# Fitting an antibody to a DUF6482 family protein

The site on this DUF6482 family protein from Pseudomonas aeruginosa poses a problem of mixed chemistry. An acidic side chain and a glycine-rich turn sit among hydrophobic strand residues, with arginines nearby. A binder has to cover the greasy surface while replacing the hydrogen bonds that the polar groups would otherwise make with water.

Target sequence: MNMQDLAGRVQAGHIDALHLVSLEGGIYVLEAQMGGRAYPVEDDLGQPVSLRSVEHARQVLRGLDRVPVSLVS

Starting antibody Fv: VH: QVQLVQSGAEVKKPGSSVKVSCKASGGIFSKGLISWVRQAPGQGLEWMGGILLFNDTTNYAQKFQGRVTITADESTSTAYMELSSLRSEDTAVYYCARREYYRFRTGSSYWGRGTLVTVSS VL: DIQMTQSPSTLSASVGDRVTITCRASEGIYNILAWYQQKPGKAPKLLIYKASSLQSGVPSRFSGSRSGTEFTLTISSLQPDDFATYYCQQKYSESSTFGGGTKVEIK

In silico complex, binder last:
Amino acid sequence: MNMQDLAGRVQAGHIDALHLVSLEGGIYVLEAQMGGRAYPVEDDLGQPVSLRSVEHARQVLRGLDRVPVSLVS
Amino acid sequence: QVQLVQSGAEVKKPGSSVKVSCKASGGIFSKGLISWVRQAPGQGLEWMGGILLFNDTTNYAQKFQGRVTITADESTSTAYMELSSLRSEDTAVYYCARREYYRFRTGSSYWGRGTLVTVSS
Amino acid sequence: DIQMTQSPSTLSASVGDRVTITCRASEGIYNILAWYQQKPGKAPKLLIYKASSLQSGVPSRFSGSRSGTEFTLTISSLQPDDFATYYCQQKYSESSTFGGGTKVEIK
Repeated sequence: MNMQDLAGRVQAGHIDALHLVSLEGGIYVLEAQMGGRAYPVEDDLGQPVSLRSVEHARQVLRGLDRVPVSLVS
Repeated sequence: QVQLVQSGAEVKKPGSSVKVSCKASGGIFSKGLISWVRQAPGQGLEWMGGILLFNDTTNYAQKFQGRVTITADESTSTAYMELSSLRSEDTAVYYCARREYYRFRTGSSYWGRGTLVTVSS
Repeated sequence: DIQMTQSPSTLSASVGDRVTITCRASEGIYNILAWYQQKPGKAPKLLIYKASSLQSGVPSRFSGSRSGTEFTLTISSLQPDDFATYYCQQKYSESSTFGGGTKVEIK
């Protein structure tokens, strides 16, 4: 799902959690948990949204505060 | 599933550069991260840097900043690590390792067999 | 860079022993730590990710735990296949780092 879809689904209460997944070397990707399944969060080009730090992730995810965010690796 | 095939051993003179390749097969090349780790004879593992393949985002260990360049070529499914201004202490086995985007929750980790680079005068 | 202080550097043990290896991070890294096993002439093999999650195909005698910035790899009953060198790696920061390694040798 893209960031716009994610925002709408968060507002609709469909998103159970967001997972910030560490790949390596401070590179993180975002994953949405919905209906017991995991969905990559992507940009408009279908590429995974990548984040450079936990702090950067919190900044990007402002406005989605009603959903818990967990670190995974 | 994923296999990483590295280029062959190299012997280099001090002050030169080396470029090691890592060809990935299996999976979708762009949906992963490749990192480079070296190990000098009798020594521990040393992280050099990594590249996120779908957008070429790179991070380097501070020790190697300015000497290492990590690149990737999607058309050949190959990542490269180039180390410049070689010294004898750069003699090591150089490994590439891959994390897949689809499997990052399972801790997927695939490793090449390593490439010996020997730096001698 | 975040330093990973691994101890001990060498450990002599017998088959059946409980083995404990420790890594301490110089600053907070959450649970973004992996444990690897390496045998001579081979690439490292992932054992544990997320500090405590067992990689598929790894025997259940391996376990990982975290207390603050201190991380522990435990082998509950050492087997002949477990004589190897072990490394921790933090994957949290832009400059990832390994611990110095622990060589587990036969007593």

Numbering runs sequentially along each chain. Antibody residues are marked heavy or light, and the rest belong to the target. All structures and effects are computed by comparing predicted interfaces, and none is measured. Each mutant is built on the best design so far, the incumbent, and judged against it.

At the outset, heavy S35, heavy W47 and light Q89 hydrogen-bond to the target's E24, while the CDR-L3 backbone pairs with S22, G26 and Y28.

## The light-chain loops and CDR-H2

Is predicted binding preserved in the light Y30H mutant? Yes, essentially, and the incumbent stays. Histidine rests against the target's L71 just as tyrosine does, so this CDR-L1 contact does not seem to need the larger ring.

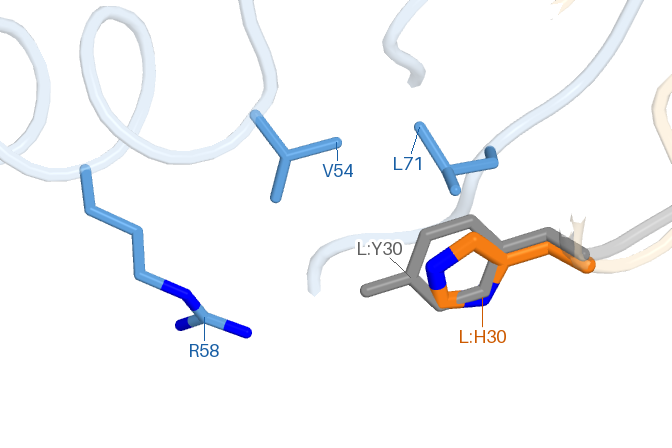
Light Y30H near the target's V54, R58 and L71, with the old side chain gray, the new one orange and target residues blue. Dashes in these pictures mark polar contacts in a single prediction; some don't hold up in repeat predictions, and the text doesn't count them.

Is modelled binding tighter or looser after light S93N? Tighter, and the mutation is carried forward. Both residues make the same backbone-to-backbone hydrogen bond with G26. The gains lie nearby, where heavy W47 now packs against E24 and light S96 bonds to the G25 backbone. Asparagine may settle CDR-L3 into a shape that better fits the target's turn.

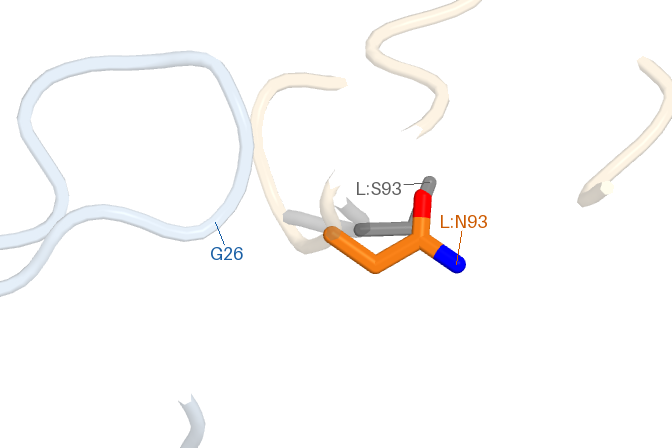
Light S93N beside the target's G26.

Does heavy F54L compromise predicted recognition of the target? No, recognition is about the same, and the incumbent stands. Leucine takes over phenylalanine's contact with P48, and heavy R99 picks up a hydrogen bond to the L23 backbone. An aliphatic side chain apparently covers the proline about as well as a ring.

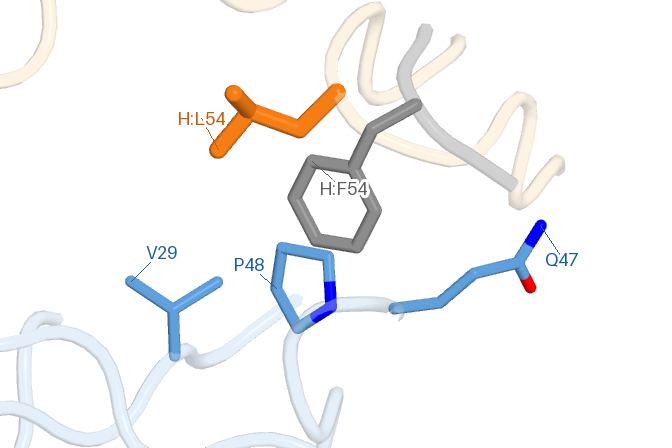
Heavy F54L with the target's V29, Q47 and P48.

What does light Y30D do to predicted binding? It strengthens it, giving a new incumbent. Aspartate keeps the L71 contact but lacks the hydrogen bond that tyrosine makes to R58 in the previous incumbent. Heavy R99 gains a bond to the S22 backbone, and light I32 trades S22 for V72. A negative charge near R58 could help where histidine does not, although no salt bridge appears.

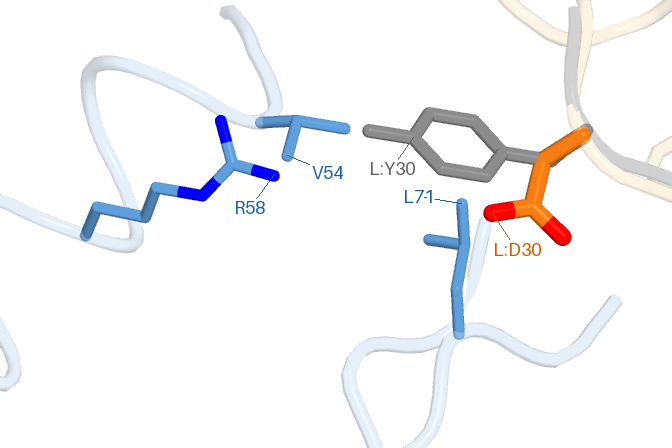
Light Y30D with the target's V54, R58 and L71.

## CDR-H3, CDR-L3 and their surroundings

What is the computed consequence of combining heavy T106N, light N31D and light S96P? Greatly reduced binding, so none is kept. Heavy 106 has no lasting target contact either way, and light 31 only grazes L71. Proline at light 96 presses against E24 but cannot donate serine's hydrogen bond to G25. Heavy L33, W47 and N55 also lose contacts, while heavy N59 and Y102 gain some. The proline is a plausible cause, but it is not tested alone.

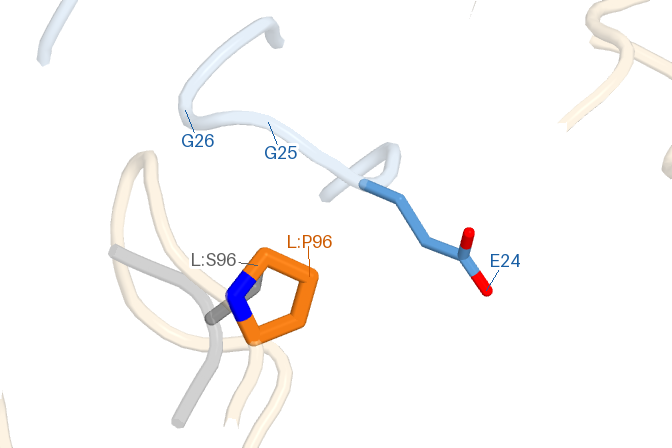
Light S96P with the target's E24, G25 and G26.

Is predicted binding preserved with heavy Y101F, heavy R103Y and light N93S? No, it falls sharply, and the incumbent remains. In the incumbent, heavy Y101 lies against L23 and P48, heavy R103 has no stable contact, and light N93 pairs with G26. The mutant cannot be placed reliably on the target, so contacts cannot explain the loss. Undoing the earlier gain at light 93 may contribute.

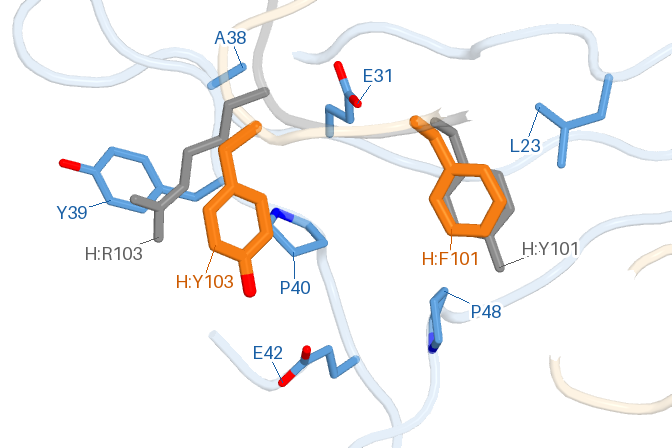
Heavy Y101F and R103Y with the target's L23, E31, A38, Y39, P40, E42 and P48.

Do heavy T58I and heavy Y101F make modelled binding tighter or looser? Tighter, and both are carried forward. Phenylalanine covers L23 and P48 as tyrosine does, while heavy 58 in CDR-H2 makes no consistent contact before or after. The contacts do not reveal which mutation helps. Still, heavy Y101F alone now looks an unlikely cause of the previous mutant's collapse.

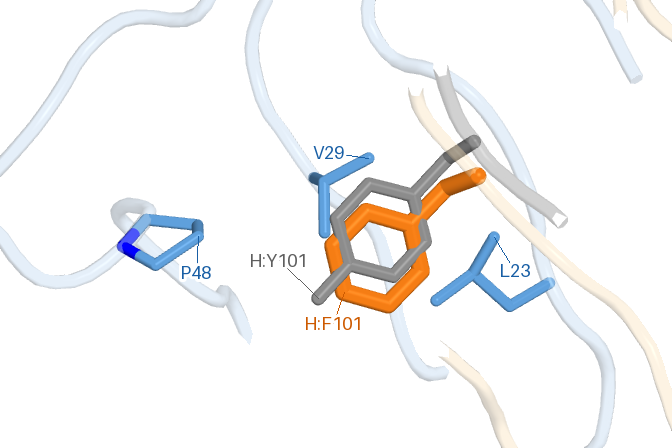
Heavy Y101F with the target's L23, V29 and P48.

Is light Q55E expected to compromise recognition? No, recognition is essentially unaffected, and the incumbent is unchanged. Neither residue at this CDR-L2 position engages the target, so the added charge has no obvious partner. Elsewhere, heavy N59 gains a bond to the R52 backbone and light I32 loses touch with S73.

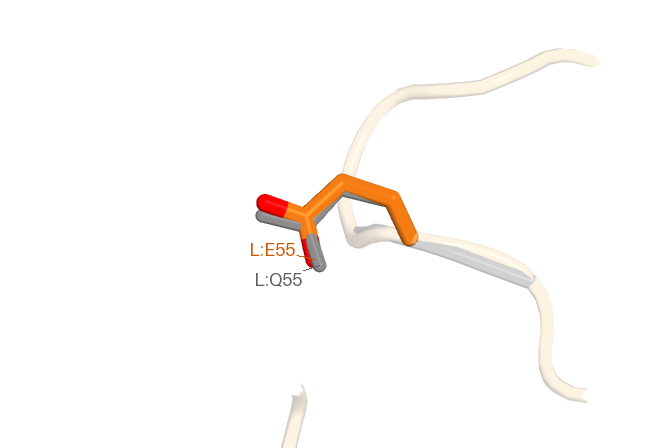
Light Q55E, with no target residue close enough to draw.

What do heavy R99E, heavy T106I and light N93G do to predicted binding? They weaken it severely and are dropped. In the incumbent, heavy R99 brushes S22, L23, E24 and S73. Heavy T106 packs against V72 and S73 and bonds to the S73 backbone, while light N93 pairs with G26. The mutant has no dependable pose. Glutamate could repel E24, isoleucine lacks threonine's hydroxyl, and glycine could loosen CDR-L3, but these possibilities cannot be separated.

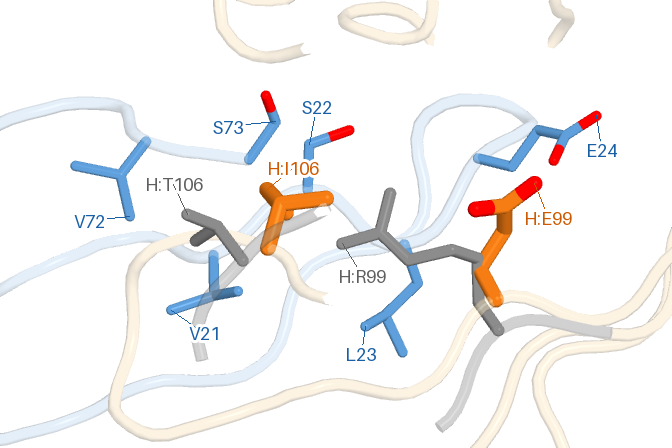
Heavy R99E and T106I laid onto the earlier design's pose, with the target's V21, S22, L23, E24, V72 and S73.

How do light Y92F and light E94L together affect computed binding? It is much reduced, and neither is kept. Phenylalanine retains tyrosine's backbone bond to Y28 and its packing on V54 and L71. Light 94 only skims G25 and G26 in either form. Heavy W47 loses its packing on E24, though light K91 gains a salt bridge there and heavy R99 engages S73. These shifts hardly explain so large a drop. Losing an acid near R52, its salt-bridge partner in the starting design, may matter.

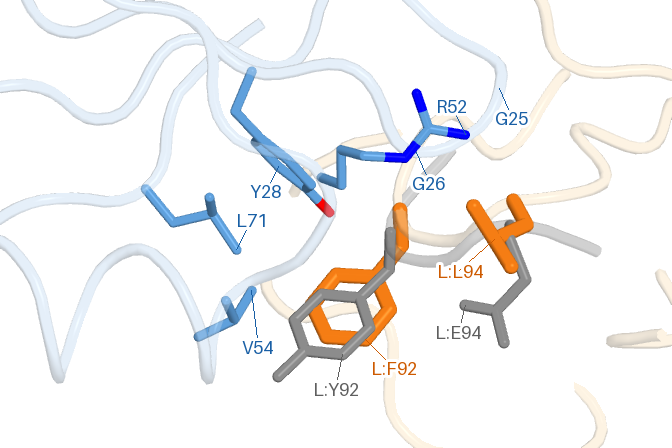
Light Y92F and E94L with the target's G25, G26, Y28, R52, V54 and L71.

Does predicted binding survive heavy R99I with light S96Q? No, it is far weaker, and the incumbent holds. Heavy R99 sits loosely against the target and light S96 bonds to the G25 backbone, but the mutant yields no trustworthy arrangement to compare. Glutamine may be too long for the space beside the turn, though this pair cannot assign blame.

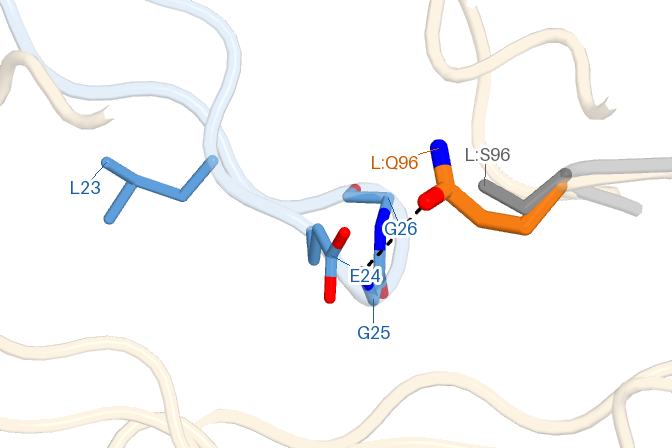
Light S96Q with the target's L23, E24, G25 and G26.

Is modelled binding tighter or looser after heavy F101Y, G107S and S109H? Tighter, and this mutant becomes the incumbent. The restored tyrosine keeps P48 and leans on V29 in place of L23. Heavy 107 gives up a faint contact with S73, and heavy 109 stays clear of the target. Heavy N59 gains a bond to the R52 backbone, while light I32 leaves S73. The benefit may come through the shape of CDR-H3, but no single mutation can be credited.

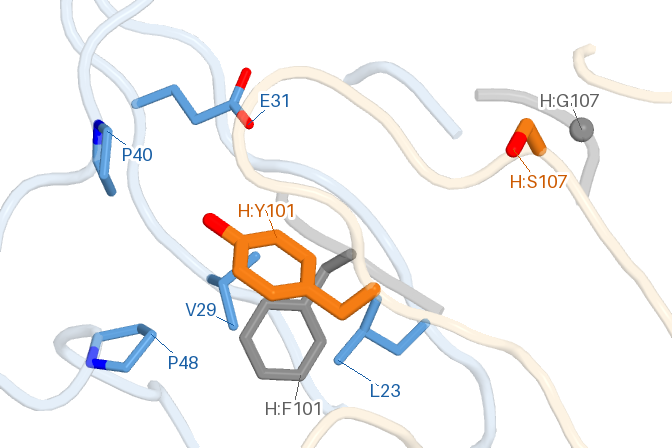
Heavy F101Y and G107S with the target's L23, V29, E31, P40 and P48.

## Around the E24 turn

Does heavy R99V compromise predicted recognition? No, it is about level, and the incumbent keeps its arginine. Valine still packs on L23 but cannot make arginine's hydrogen bond to the S22 backbone. Light K91 also loses its bond to S22 and heavy F54 leaves Q47, while heavy Y101, light I32 and light K50 gain packing. The positive charge therefore looks dispensable, which shifts suspicion for the heavy R99I mutant toward its partner, light S96Q.

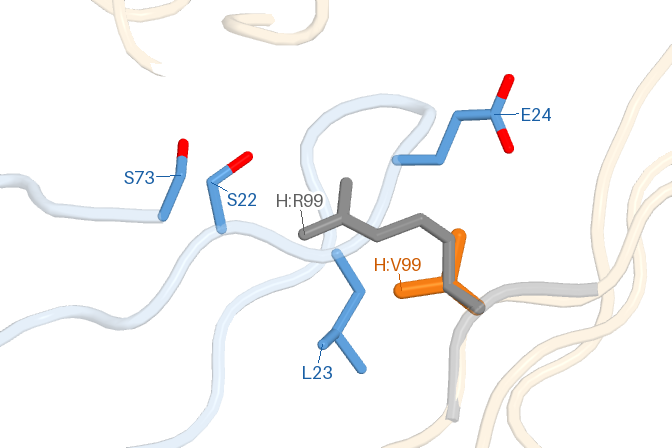
Heavy R99V with the target's S22, L23, E24 and S73.

What does light S96H do to predicted binding? It weakens it drastically and is discarded. Serine bonds to the G25 backbone, whereas with histidine no convincing complex emerges. Here the mutation stands alone, so the position itself is sensitive. Together with the proline and glutamine mutants, this suggests a cramped spot suited to a small hydrogen-bond donor.

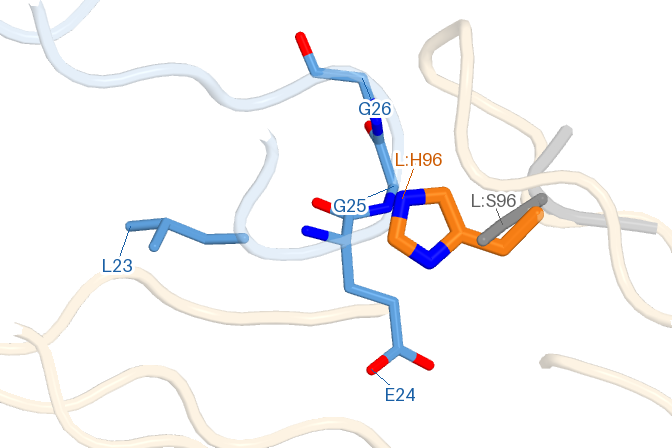
Light S96H laid onto the earlier design's pose, with the target's L23, E24, G25 and G26.

What is the computed consequence of heavy S35K with heavy F54Y? Reduced binding, so the incumbent stays. Lysine replaces serine's hydrogen bond to E24 with packing and a salt bridge, and tyrosine keeps phenylalanine's contacts with Q47 and P48. Light I32 regains S73, but heavy T57 and N59 lose their hold on R52, and heavy N59 also leaves I27. The long lysine may push CDR-H2 away, although the tyrosine could share responsibility. A new salt bridge does not guarantee a better interface.

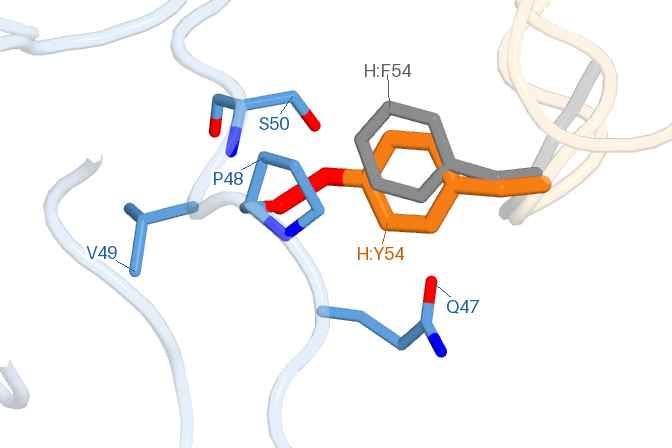
Heavy F54Y with the target's Q47, P48, V49 and S50.

## The tip of CDR-H3

Is predicted binding preserved in the heavy Y102H mutant? Yes, essentially, and the incumbent is retained. Neither ring makes lasting contact with the target, which probably explains the tolerance. Heavy Y101 adds packing on E31 and light I32 on S22, without a clear benefit.

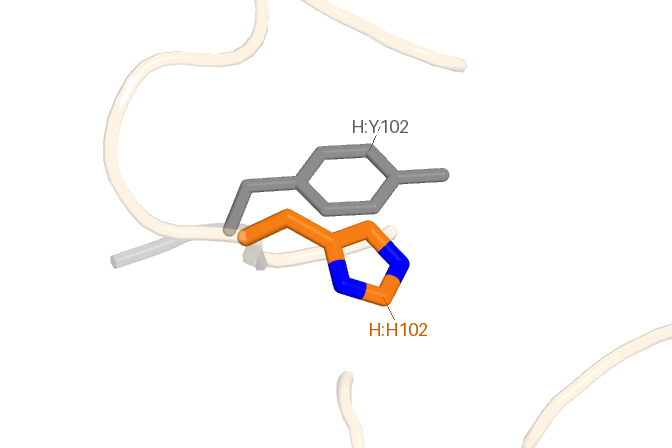
Heavy Y102H, with no target residue near enough to show.

## What the target asks of a binder

The best design carries light Y30D and S93N with heavy T58I, G107S and S109H. Its interface is confidently modelled, and its predicted binding is far better than that of the starting antibody.

Final sequence: VH: QVQLVQSGAEVKKPGSSVKVSCKASGGIFSKGLISWVRQAPGQGLEWMGGILLFNDTINYAQKFQGRVTITADESTSTAYMELSSLRSEDTAVYYCARREYYRFRTSSHYWGRGTLVTVSS VL: DIQMTQSPSTLSASVGDRVTITCRASEGIDNILAWYQQKPGKAPKLLIYKASSLQSGVPSRFSGSRSGTEFTLTISSLQPDDFATYYCQQKYNESSTFGGGTKVEIK

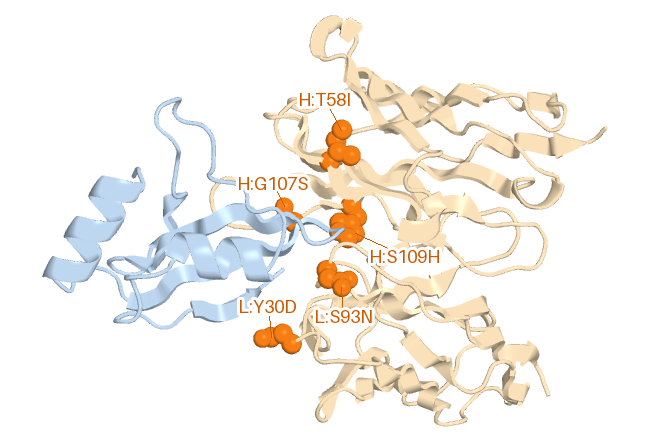
The whole final complex, with the target pale blue, the binder pale orange and side chains that differ from the start as orange spheres.

The predictions favor a close, polar fit around the target's E24, G25 and G26. Heavy S35, heavy W47 and light Q89 hydrogen-bond to E24, and light S96 and heavy N59 bond to the G25 backbone. The backbone of light K91, Y92 and N93 pairs with S22, Y28 and G26, with asparagine preferred over serine at light 93.

Hydrophobic packing surrounds this center. Heavy L33 and L52 cover I27, while light I32 and Y92 cover L71. P48 takes phenylalanine or leucine at heavy 54 and an aromatic ring at heavy 101, and L23 accepts arginine or valine at heavy 99. Near R58, aspartate is favored at light 30.

The clearest thing to avoid is bulk at light 96. Lysine at heavy 35, glutamate at heavy 99 and the removal of polar groups at light 92 and 94 also warrant caution, though each is seen only alongside other mutations.